# Fitting a Minibinder to the bL25 Beta Domain

The binder covers a surface of strands, loops and a short helical stretch, where hydrophobic side chains and exposed backbone lie among charged residues. This surface belongs to the large ribosomal subunit protein bL25 beta domain-containing protein from a Verrucomicrobiota bacterium. All structures and binding effects here are computed, and none has been measured.

Target sequence: MDEMIQAEVPLEPTGTAVGVKTFGGLLEQSLRTLAIECLPRDLPDRITVDISQLNIGDSIHVRDIQFPPGVTPRVQPDLTAFSLLAPVVEEEPAVVEAEAAAAGPEVITEKKEEGEAPAPAAKEKATKEKEQKK

Starting binder, 87 residues: SRRRRMARMFRILYNNGMLGLREYGLEREARELDRAYEEVERAGAEDEEVNERFIRLFFRNMALVARNPEWRRYARRLRRVYEAARQ

Here is the predicted structure of the unmutated complex.
């Protein structure tokens, strides 16, 4: 009766993640179940993981999970269970991108004198352009 | 990589849809969405009928969650995730 068993139990996120609701992050759960070892009387139906403290860019690894008493994980402790991904930014950039696309060629307008060739080249290029117009 | 992009898209929708459904105690809807997602996973996200069934269910559920103002932006964001993956 006191022999340890191995089981796979579901991982469930709990709590209100400020990074999701306030900052718009997206939760990604990489492990749906977790292999554990425990006595039969200690076998949980699920392992809950508090995600309320996750910030965008953070991850919860197996080592970070708080297990019920008597429960030991049987997987690598550095596996990622949950991650909070950065939100999609969709505001002004699309509109500015359209305007910038029209102006985007200005990088091509030939500052190609290369990374700032030591300054005098820009002036010479302008003179050359003027002469070609004629 | 289209297959992998679509599979990840379904996983993200599922993970975040379940958060919303469970927060508001919509457990029947959560179980239903969970079953639909299991079918998507079992088919490797390659069965269009299964995928479309999941998507219809997902967005129906998001309409329920989006009755709450704090989740409207979130539901809109998830729609963008779906539309981006289809490109």
């Amino acid at each position: 009766m006191d022999e340890m068993i191995q089981a796979e139990v579901p991982l469930e996120p709990t709590g209100t993640a400020v990074g999701v609701k306030t900052f718009g992050g997206l939760l990604e759960q990489s492990l749906r179940t977790l292999a554990i070892e425990c006595l039969p009387r200690d076998l949980p139906d699920r392992i809950t993981v508090d995600i309320s403290q996750l910030n965008i860019g953070d991850s919860i690894h197996v080592r970070d999970i708080q297990f019920p008493p008597g429960v030991t994980p049987r997987v690598q402790p550095d596996l990622t269970a949950f991650s909070l991904l950065a939100p999609v930014v969709e505001e002004e950039p699309a509109v500015v991108e359209a305007e910038a696309a029209a102006a985007g060629p200005e990088v091509i307008t030939e500052k190609k004198e290369e990374g700032e060739a030591p300054a005098p080249a820009a002036k010479e290029k302008a003179t050359k352009e003027k002469e070609q117009k004629k | 990589s289209r297959r992998r992009r679509m599979a990840r898209m379904f996983r993200i929708l599922y993970n975040n849809g379940m958060l919303g459904l469970r927060e508001y105690g919509l457990e029947r809807e959560a179980r239903e969405l969970d079953r639909a997602y299991e079918e998507v996973e079992r088919a490797g996200a390659e069965d269009e009928e299964v995928n479309e069934r999941f998507i219809r269910l997902f967005f129906r559920n998001m309409a329920l969650v989006a009755r709450n103002p704090e989740w409207r932006r979130y539901a809109r964001r998830l729609r963008r995730v779906y539309e981006a993956a289809r490109q």

On binder helix 1, Asn15 and Asn16 hydrogen-bond to the target backbone, Leu19 rests on a hydrophobic patch, and Arg8 and Arg11 pair with target Glu28. Helix 2 offers acidic residues to target Arg32, while helix 4 lies over target Val20, Lys21 and Leu26. Target residues are always labelled as such; all others are the binder's. Each candidate is compared with the working design, the best so far, beginning with this sequence.

## Asn15Tyr

What happens with an aromatic ring at position 15 of helix 1?

Prediction: The calculation strongly disfavors it. Asn15 lies against target Gln29 and hydrogen-bonds to its backbone, whereas the tyrosine version has no reliable bound structure. The ring may be too bulky so close to the strand.

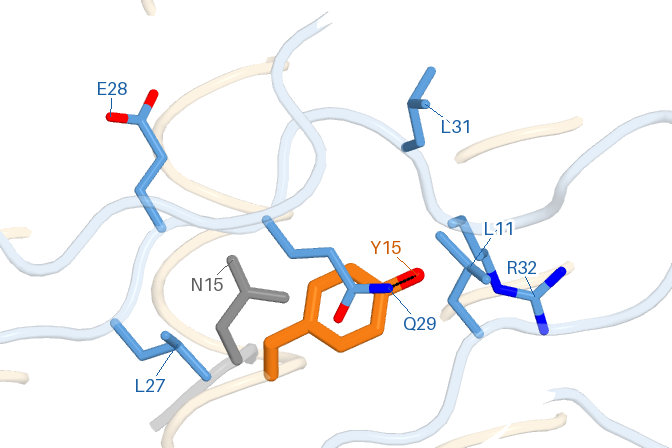
Asn15Tyr near target Leu27, Glu28 and Gln29, with the old side chain gray, the new one orange and target residues blue. Throughout, dashed lines are the polar contacts of just the one model drawn; the text follows the consensus of the predictions, so the two can differ.

## Arg11Leu, Asn15Asp and Arg80Tyr

How does the binder fare with two fewer arginines and a new aspartate?

Prediction: The combination is predicted to be harmful. Arg11 forms a salt bridge with target Glu28, Asn15 bonds to the backbone of target Gln29, and Arg80 on helix 4 grazes target Glu90. The candidate's placement is uncertain, but added negative charge plausibly suits this acidic neighborhood poorly.

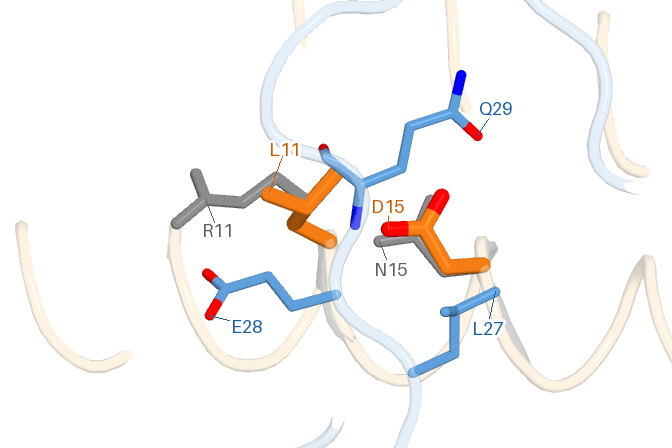
Asn15Asp and Arg11Leu, overlaid on the earlier pose, near target Leu27, Glu28 and Gln29.

## Ile12Val, Tyr74Gly and Val81Arg

What follows from shrinking two side chains and charging a third?

Prediction: A large penalty is computed. Ile12, Tyr74 and, marginally, Val81 meet target Leu26, with Tyr74 also covering target Val20. No dependable complex emerges afterward. Lost hydrophobic cover could be responsible, as could glycine loosening helix 4.

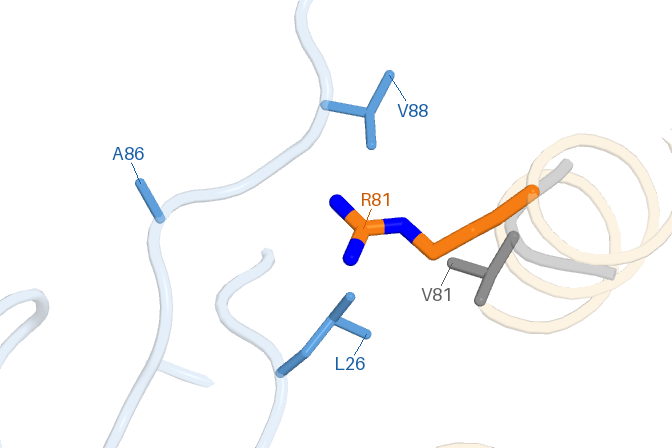
Val81Arg, overlaid on the earlier pose, near target Leu26, Ala86 and Val88.

## Asn16Asp, Leu19Val and Leu78Asp

What do two aspartates and a shorter hydrophobic residue bring?

Prediction: Together they are strongly disfavored. Asn16 bonds to the backbone of target Leu27, Leu19 nestles against target Pro13, Leu27 and Ile51, and Leu78 brushes target Leu26. The new contacts cannot be trusted, though placing carboxylates beside leucines is probably costly.

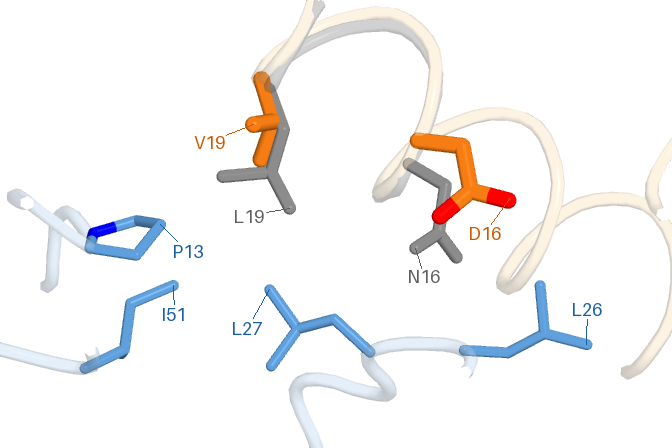
Leu19Val and Asn16Asp, overlaid on the earlier pose, near target Pro13, Leu26, Leu27 and Ile51.

## Asn15Ser

How does serine do at position 15?

Prediction: It is predicted to be helpful, and it enters the working design. Serine keeps the hydrogen bond to the backbone of target Gln29 and extends packing to target Leu27 and Glu28. The binder shifts, bringing Arg11 against target Glu28 and Gln29 and Tyr14 against target Arg32, while Glu70 loses packing with target Lys21. A smaller polar residue seems to let the helix settle closer.

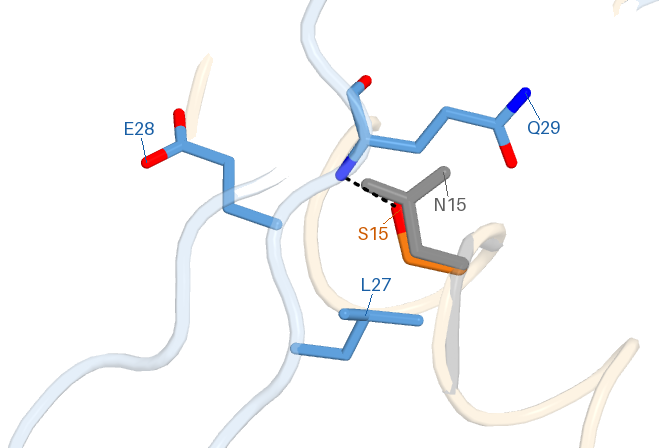
Asn15Ser beside target Leu27, Glu28 and Gln29, with the old binder overlaid on the new pose.

## Leu19Arg and Glu41Arg

What if helices 1 and 2 each gain an arginine?

Prediction: The pair is expected to be very harmful, and no bound arrangement is convincing. One mutation puts charge at the patch of target Pro13, Leu27 and Ile51. The other replaces a salt-bridge partner of target Arg32 with a like charge. Either could explain the result.

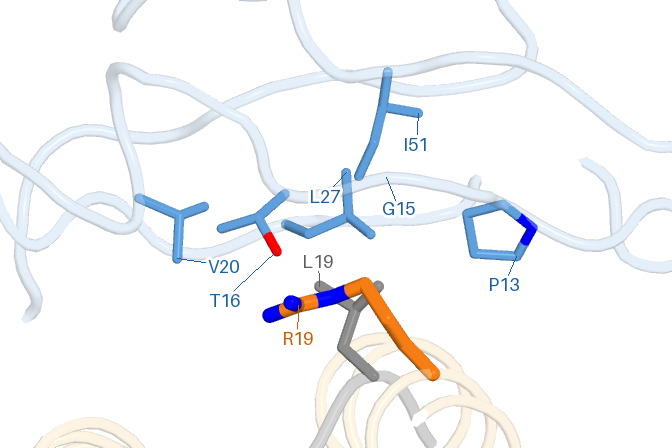
Leu19Arg near target Pro13, Val20, Leu27 and Ile51.

## Arg11Glu, Tyr37Lys and Glu70Pro

How do a charge reversal, a lysine and a proline combine?

Prediction: The calculation heavily disfavors them. Arg11 and Glu70 pair with target Glu28 and Lys21, respectively, and Tyr37 leans on target Arg32. With no trustworthy new structure, charge repulsion and a proline-distorted helix 4 remain only possible causes.

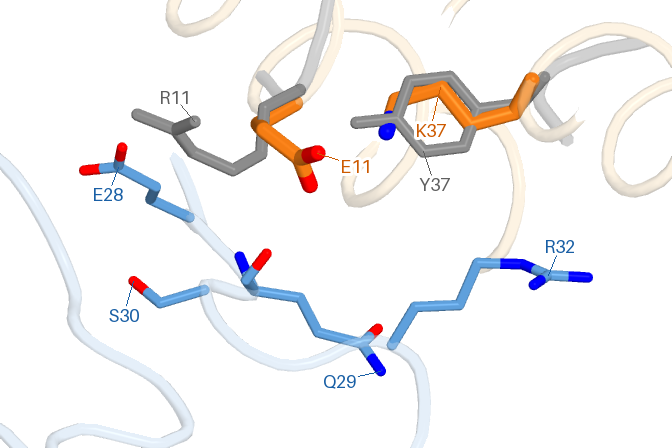
Arg11Glu and Tyr37Lys, overlaid on the earlier pose, near target Glu28 and Arg32.

## Glu70Arg, Tyr74Lys and Arg77Lys

What does a more positive helix 4 do?

Prediction: This candidate is disfavored. Arg70 touches target Lys21 without the former salt bridge, and as the binder moves, Glu23 loses its bridge to that lysine too. Position 74 leaves target Val20 for target Leu26. New hydrogen bonds from Lys74 and Lys77 to the backbone of target Gly25 and Gly24 apparently fail to compensate.

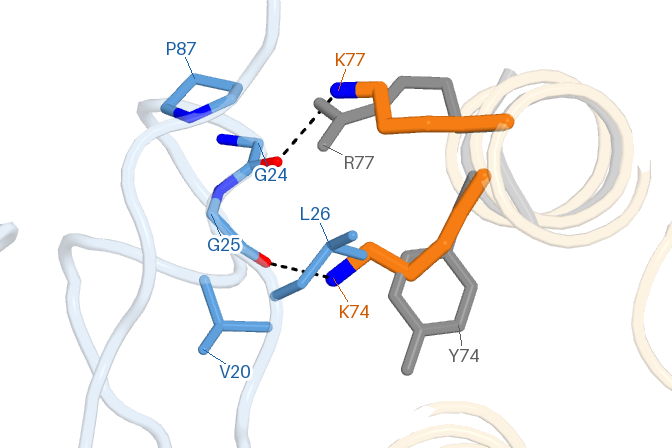
Arg77Lys and Tyr74Lys near target Val20, Gly24, Gly25 and Leu26, with the old binder overlaid on the new pose.

## Tyr14Trp, Glu27Tyr and Glu38Asp

What comes of a larger ring on helix 1 and two replaced glutamates on helix 2?

Prediction: The calculation favors the set, and all three are carried forward. Tyr14 contacts target Arg32, while Trp14 also reaches target Gln29. Asp38 keeps the salt bridge to target Arg32 with less packing, and position 27 makes no lasting contact either way. A shift brings Leu19 onto target Val20. The broader ring may contribute, but this candidate does not isolate it.

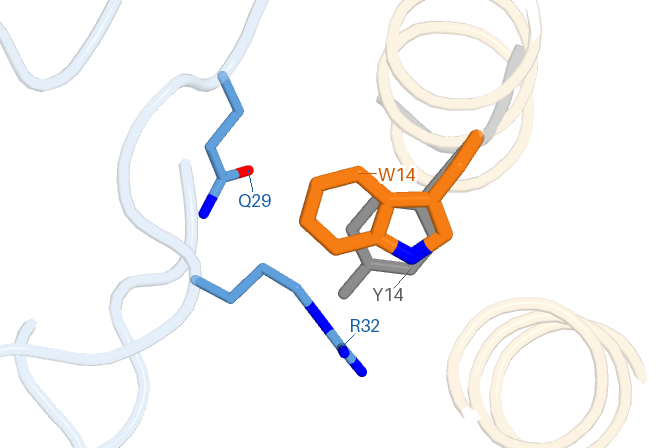
Tyr14Trp beside target Gln29 and Arg32.

## Leu78Ala

What is the effect of trimming this helix 4 leucine?

Prediction: It is predicted to be harmful. Leu78 only skims target Leu26, and alanine makes no stable contact. Yet the binder shifts, separating Leu19 from target Val20 and Tyr74 from target Gly25. Leu78 may therefore help position other residues.

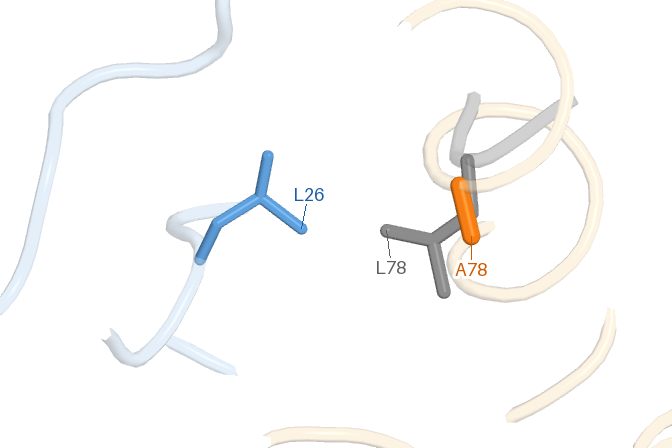
Leu78Ala near target Leu26.

## Ile12Met and Glu23Asp

How does helix 1 respond to two chemically conservative swaps?

Prediction: They are strongly disfavored. Ile12 sits against target Leu26, Glu28 and Leu85, and Glu23 forms a salt bridge with target Lys21. The candidate cannot be placed with confidence. Side-chain shape or reach may matter even when chemical class is preserved.

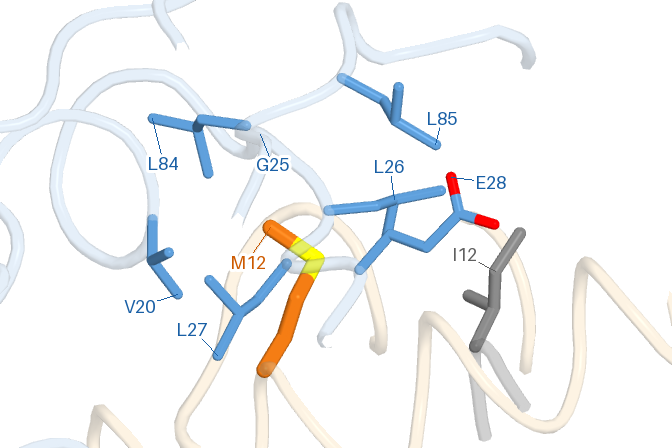
Ile12Met, overlaid on the earlier pose, near target Leu26, Glu28 and Leu85.

## Arg73Glu and Tyr74Leu

What happens when helix 4 reverses a charge and trades a ring for leucine?

Prediction: The pair is predicted to help, and both join the working design. Leu74 keeps target Val20 but gives up the tyrosine's contacts with target Gly24, Gly25 and Leu26. Trp71 gains packing with target Lys21, while Ile12 loses target Leu26. Position 73 has no steady partner on the target before or after. These contacts do not readily explain the gain.

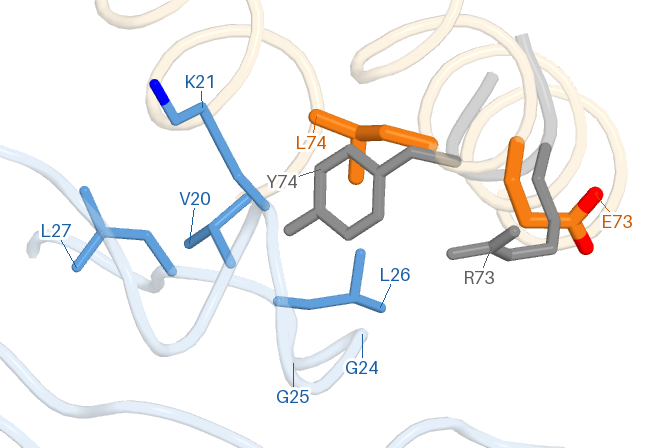
Tyr74Leu and Arg73Glu near target Val20, Lys21, Gly25 and Leu26.

## Ser15Arg and Asn16Glu

How do long, charged residues fare at these neighboring helix 1 positions?

Prediction: They are computed to be very harmful. Arg15 hydrogen-bonds to target Gln29, but the serine's backbone bond is gone, while Glu16 keeps the bond to target Leu27 and loses packing there. Arg11, Leu19 and Trp71 also lose contacts, suggesting that extra bulk disturbs the wider fit.

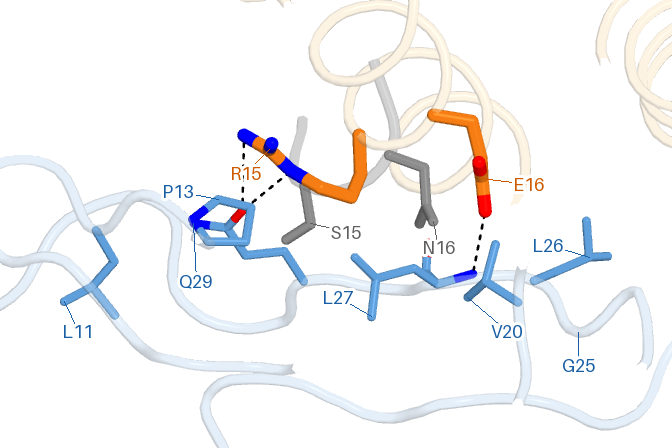
Ser15Arg and Asn16Glu near target Pro13, Leu27 and Gln29.

## Arg11Lys and Arg22Asn

What if two helix 1 arginines become lysine and asparagine?

Prediction: The calculation disfavors the exchange. Lys11 still touches target Glu28 but loses the salt bridge, along with contact to target Gln29. Asn22 abandons the arginine's bridge to target Glu12. Either lost charge pair could account for the decline.

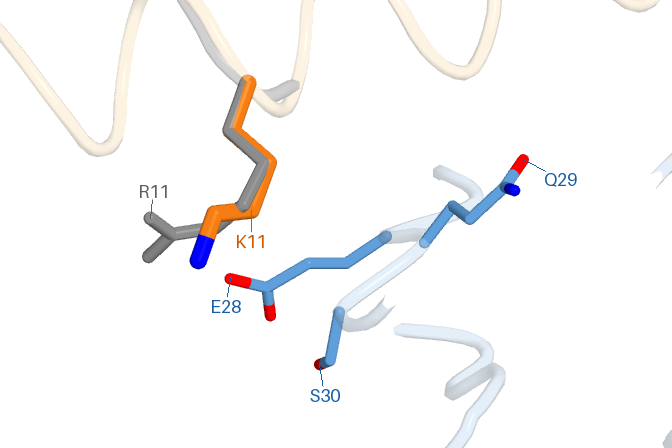
Arg11Lys near target Glu28, Gln29 and Ser30, with the old binder overlaid on the new pose.

## Arg22Lys and Asp38Glu

What if two side chains change length but keep their charges?

Prediction: This is predicted to be harmless but no improvement, so the working design stays. Lys22 still pairs with target Glu12, and Glu38 with target Arg32. Ile12 regains target Leu26, while Asp34 loses a hydrogen bond to target Arg32. Preserving the salt bridges may be enough here.

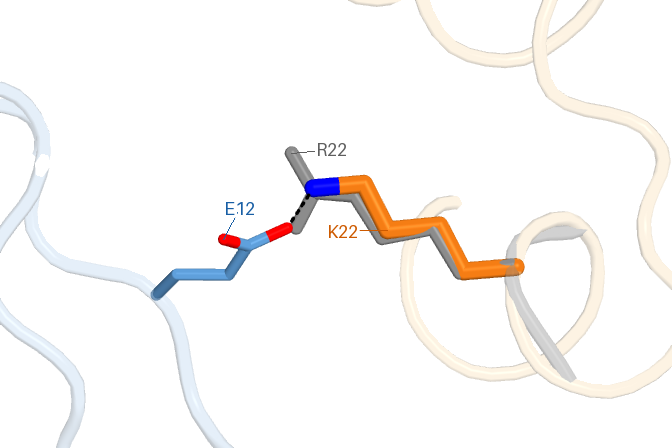
Arg22Lys beside target Glu12, with the old binder overlaid on the new pose.

## Asn16Val and Val81Asn

What results when asparagine and valine trade places between helices 1 and 4?

Prediction: The trade is heavily disfavored. Val16 touches target Leu27, but its side chain cannot supply the hydrogen bond to that backbone. Asn81 meets target Val89 instead of target Leu26, the binder shifts, and Glu70 loses its bridge to target Lys21. The missing backbone bond is a plausible contributor.

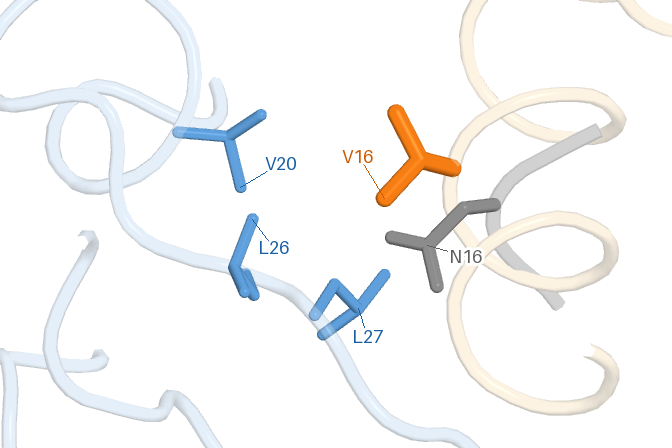
Asn16Val near target Val20, Leu26 and Leu27.

## Leu19Asp and Asp34Glu

How do a new acid on helix 1 and a longer one on helix 2 perform?

Prediction: They are expected to do great harm. Asp19 loses the leucine's contacts with target Pro13, Leu27 and Ile51, and the binder moves. Glu34 retains the salt bridge to target Arg32 but drops the backbone hydrogen bond. Uncovering the hydrophobic patch probably matters, though neither mutation is tested alone.

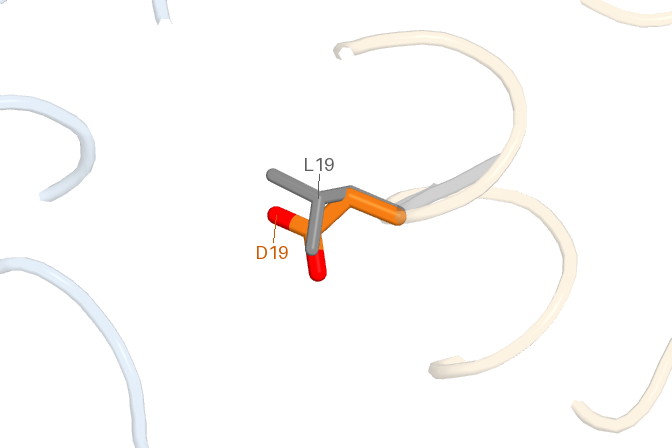
Leu19Asp, with the old binder overlaid on the new pose and no target residue close enough to draw.

## Ser15Val, Glu23Lys and Val81Ile

What do two branched replacements and a charge reversal produce?

Prediction: The calculation strongly disfavors them and leaves the binding mode unresolved. Valine lacks serine's hydroxyl for bonding to the backbone of target Gln29, and Lys23 may repel target Lys21, the glutamate's former partner. Val81 has only a glancing contact with target Leu26 to lose.

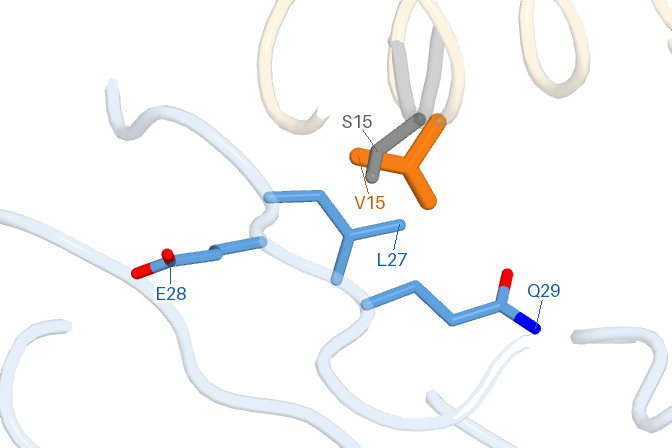
Ser15Val, overlaid on the earlier pose, near target Leu27, Glu28 and Gln29.

## Trp14Tyr

What happens when position 14 alone returns to tyrosine?

Prediction: The reversal is predicted to be harmful. Tyr14 adds a hydrogen bond to target Arg32 but no longer reaches target Gln29, and Asp38 loses packing with that arginine. This isolates a preference for tryptophan, probably because its larger ring spans both target residues.

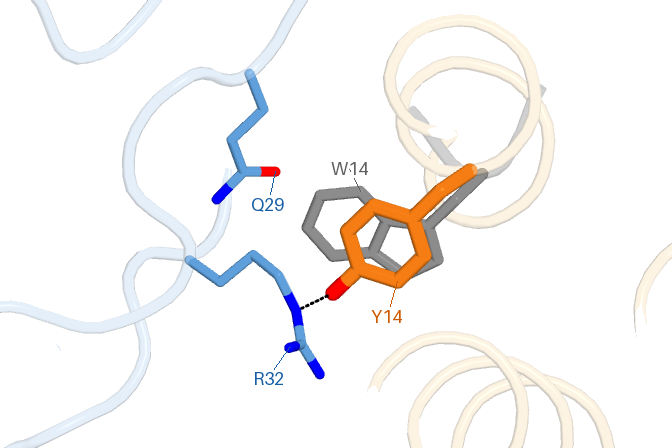
Trp14Tyr beside target Gln29 and Arg32.

## What the target asks of a binder

The best design overall carries Tyr14Trp, Asn15Ser, Glu27Tyr, Glu38Asp, Arg73Glu and Tyr74Leu. The calculation strongly favors it over the start and models its interface with confidence.

Final sequence: SRRRRMARMFRILWSNGMLGLREYGLYREARELDRAYDEVERAGAEDEEVNERFIRLFFRNMALVARNPEWRELARRLRRVYEAARQ

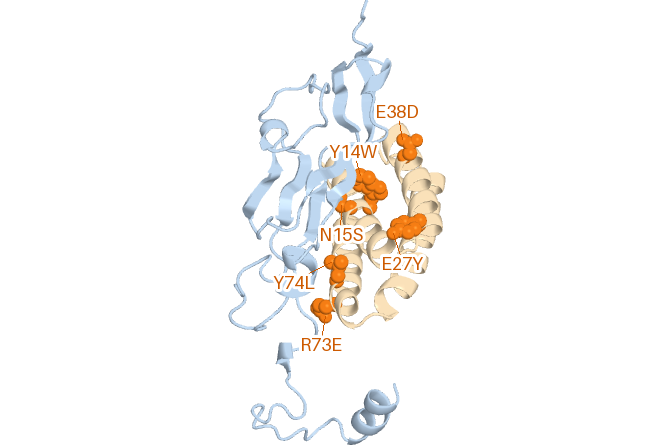
The final complex, with the target pale blue, the binder pale orange and side chains that differ from the start as orange spheres.

The predictions favor a helix held close to target residues 27 to 29. That calls for small, polar Ser15 and for Asn16 to bond with the backbone, hydrophobic Leu19 to cover target Pro13, Leu27 and Ile51, and broad Trp14 to span target Gln29 and Arg32. Ile12, Trp71 and Leu74 add nonpolar packing, with Leu78 apparently in support.

Around this center, the favored design matches charges: Arg8 and Arg11 with target Glu28, a basic residue at 22 with target Glu12, Glu23 and Glu70 with target Lys21, and acids at 34 and 38 with target Arg32. The predictions discourage bulk at 15, loss of hydrogen bonding at 16, charge at 19, alanine at 78 and reversal of the paired charges. The evidence is most direct at positions 14, 15 and 78, where mutations are tested singly; the rest is inferred from combinations.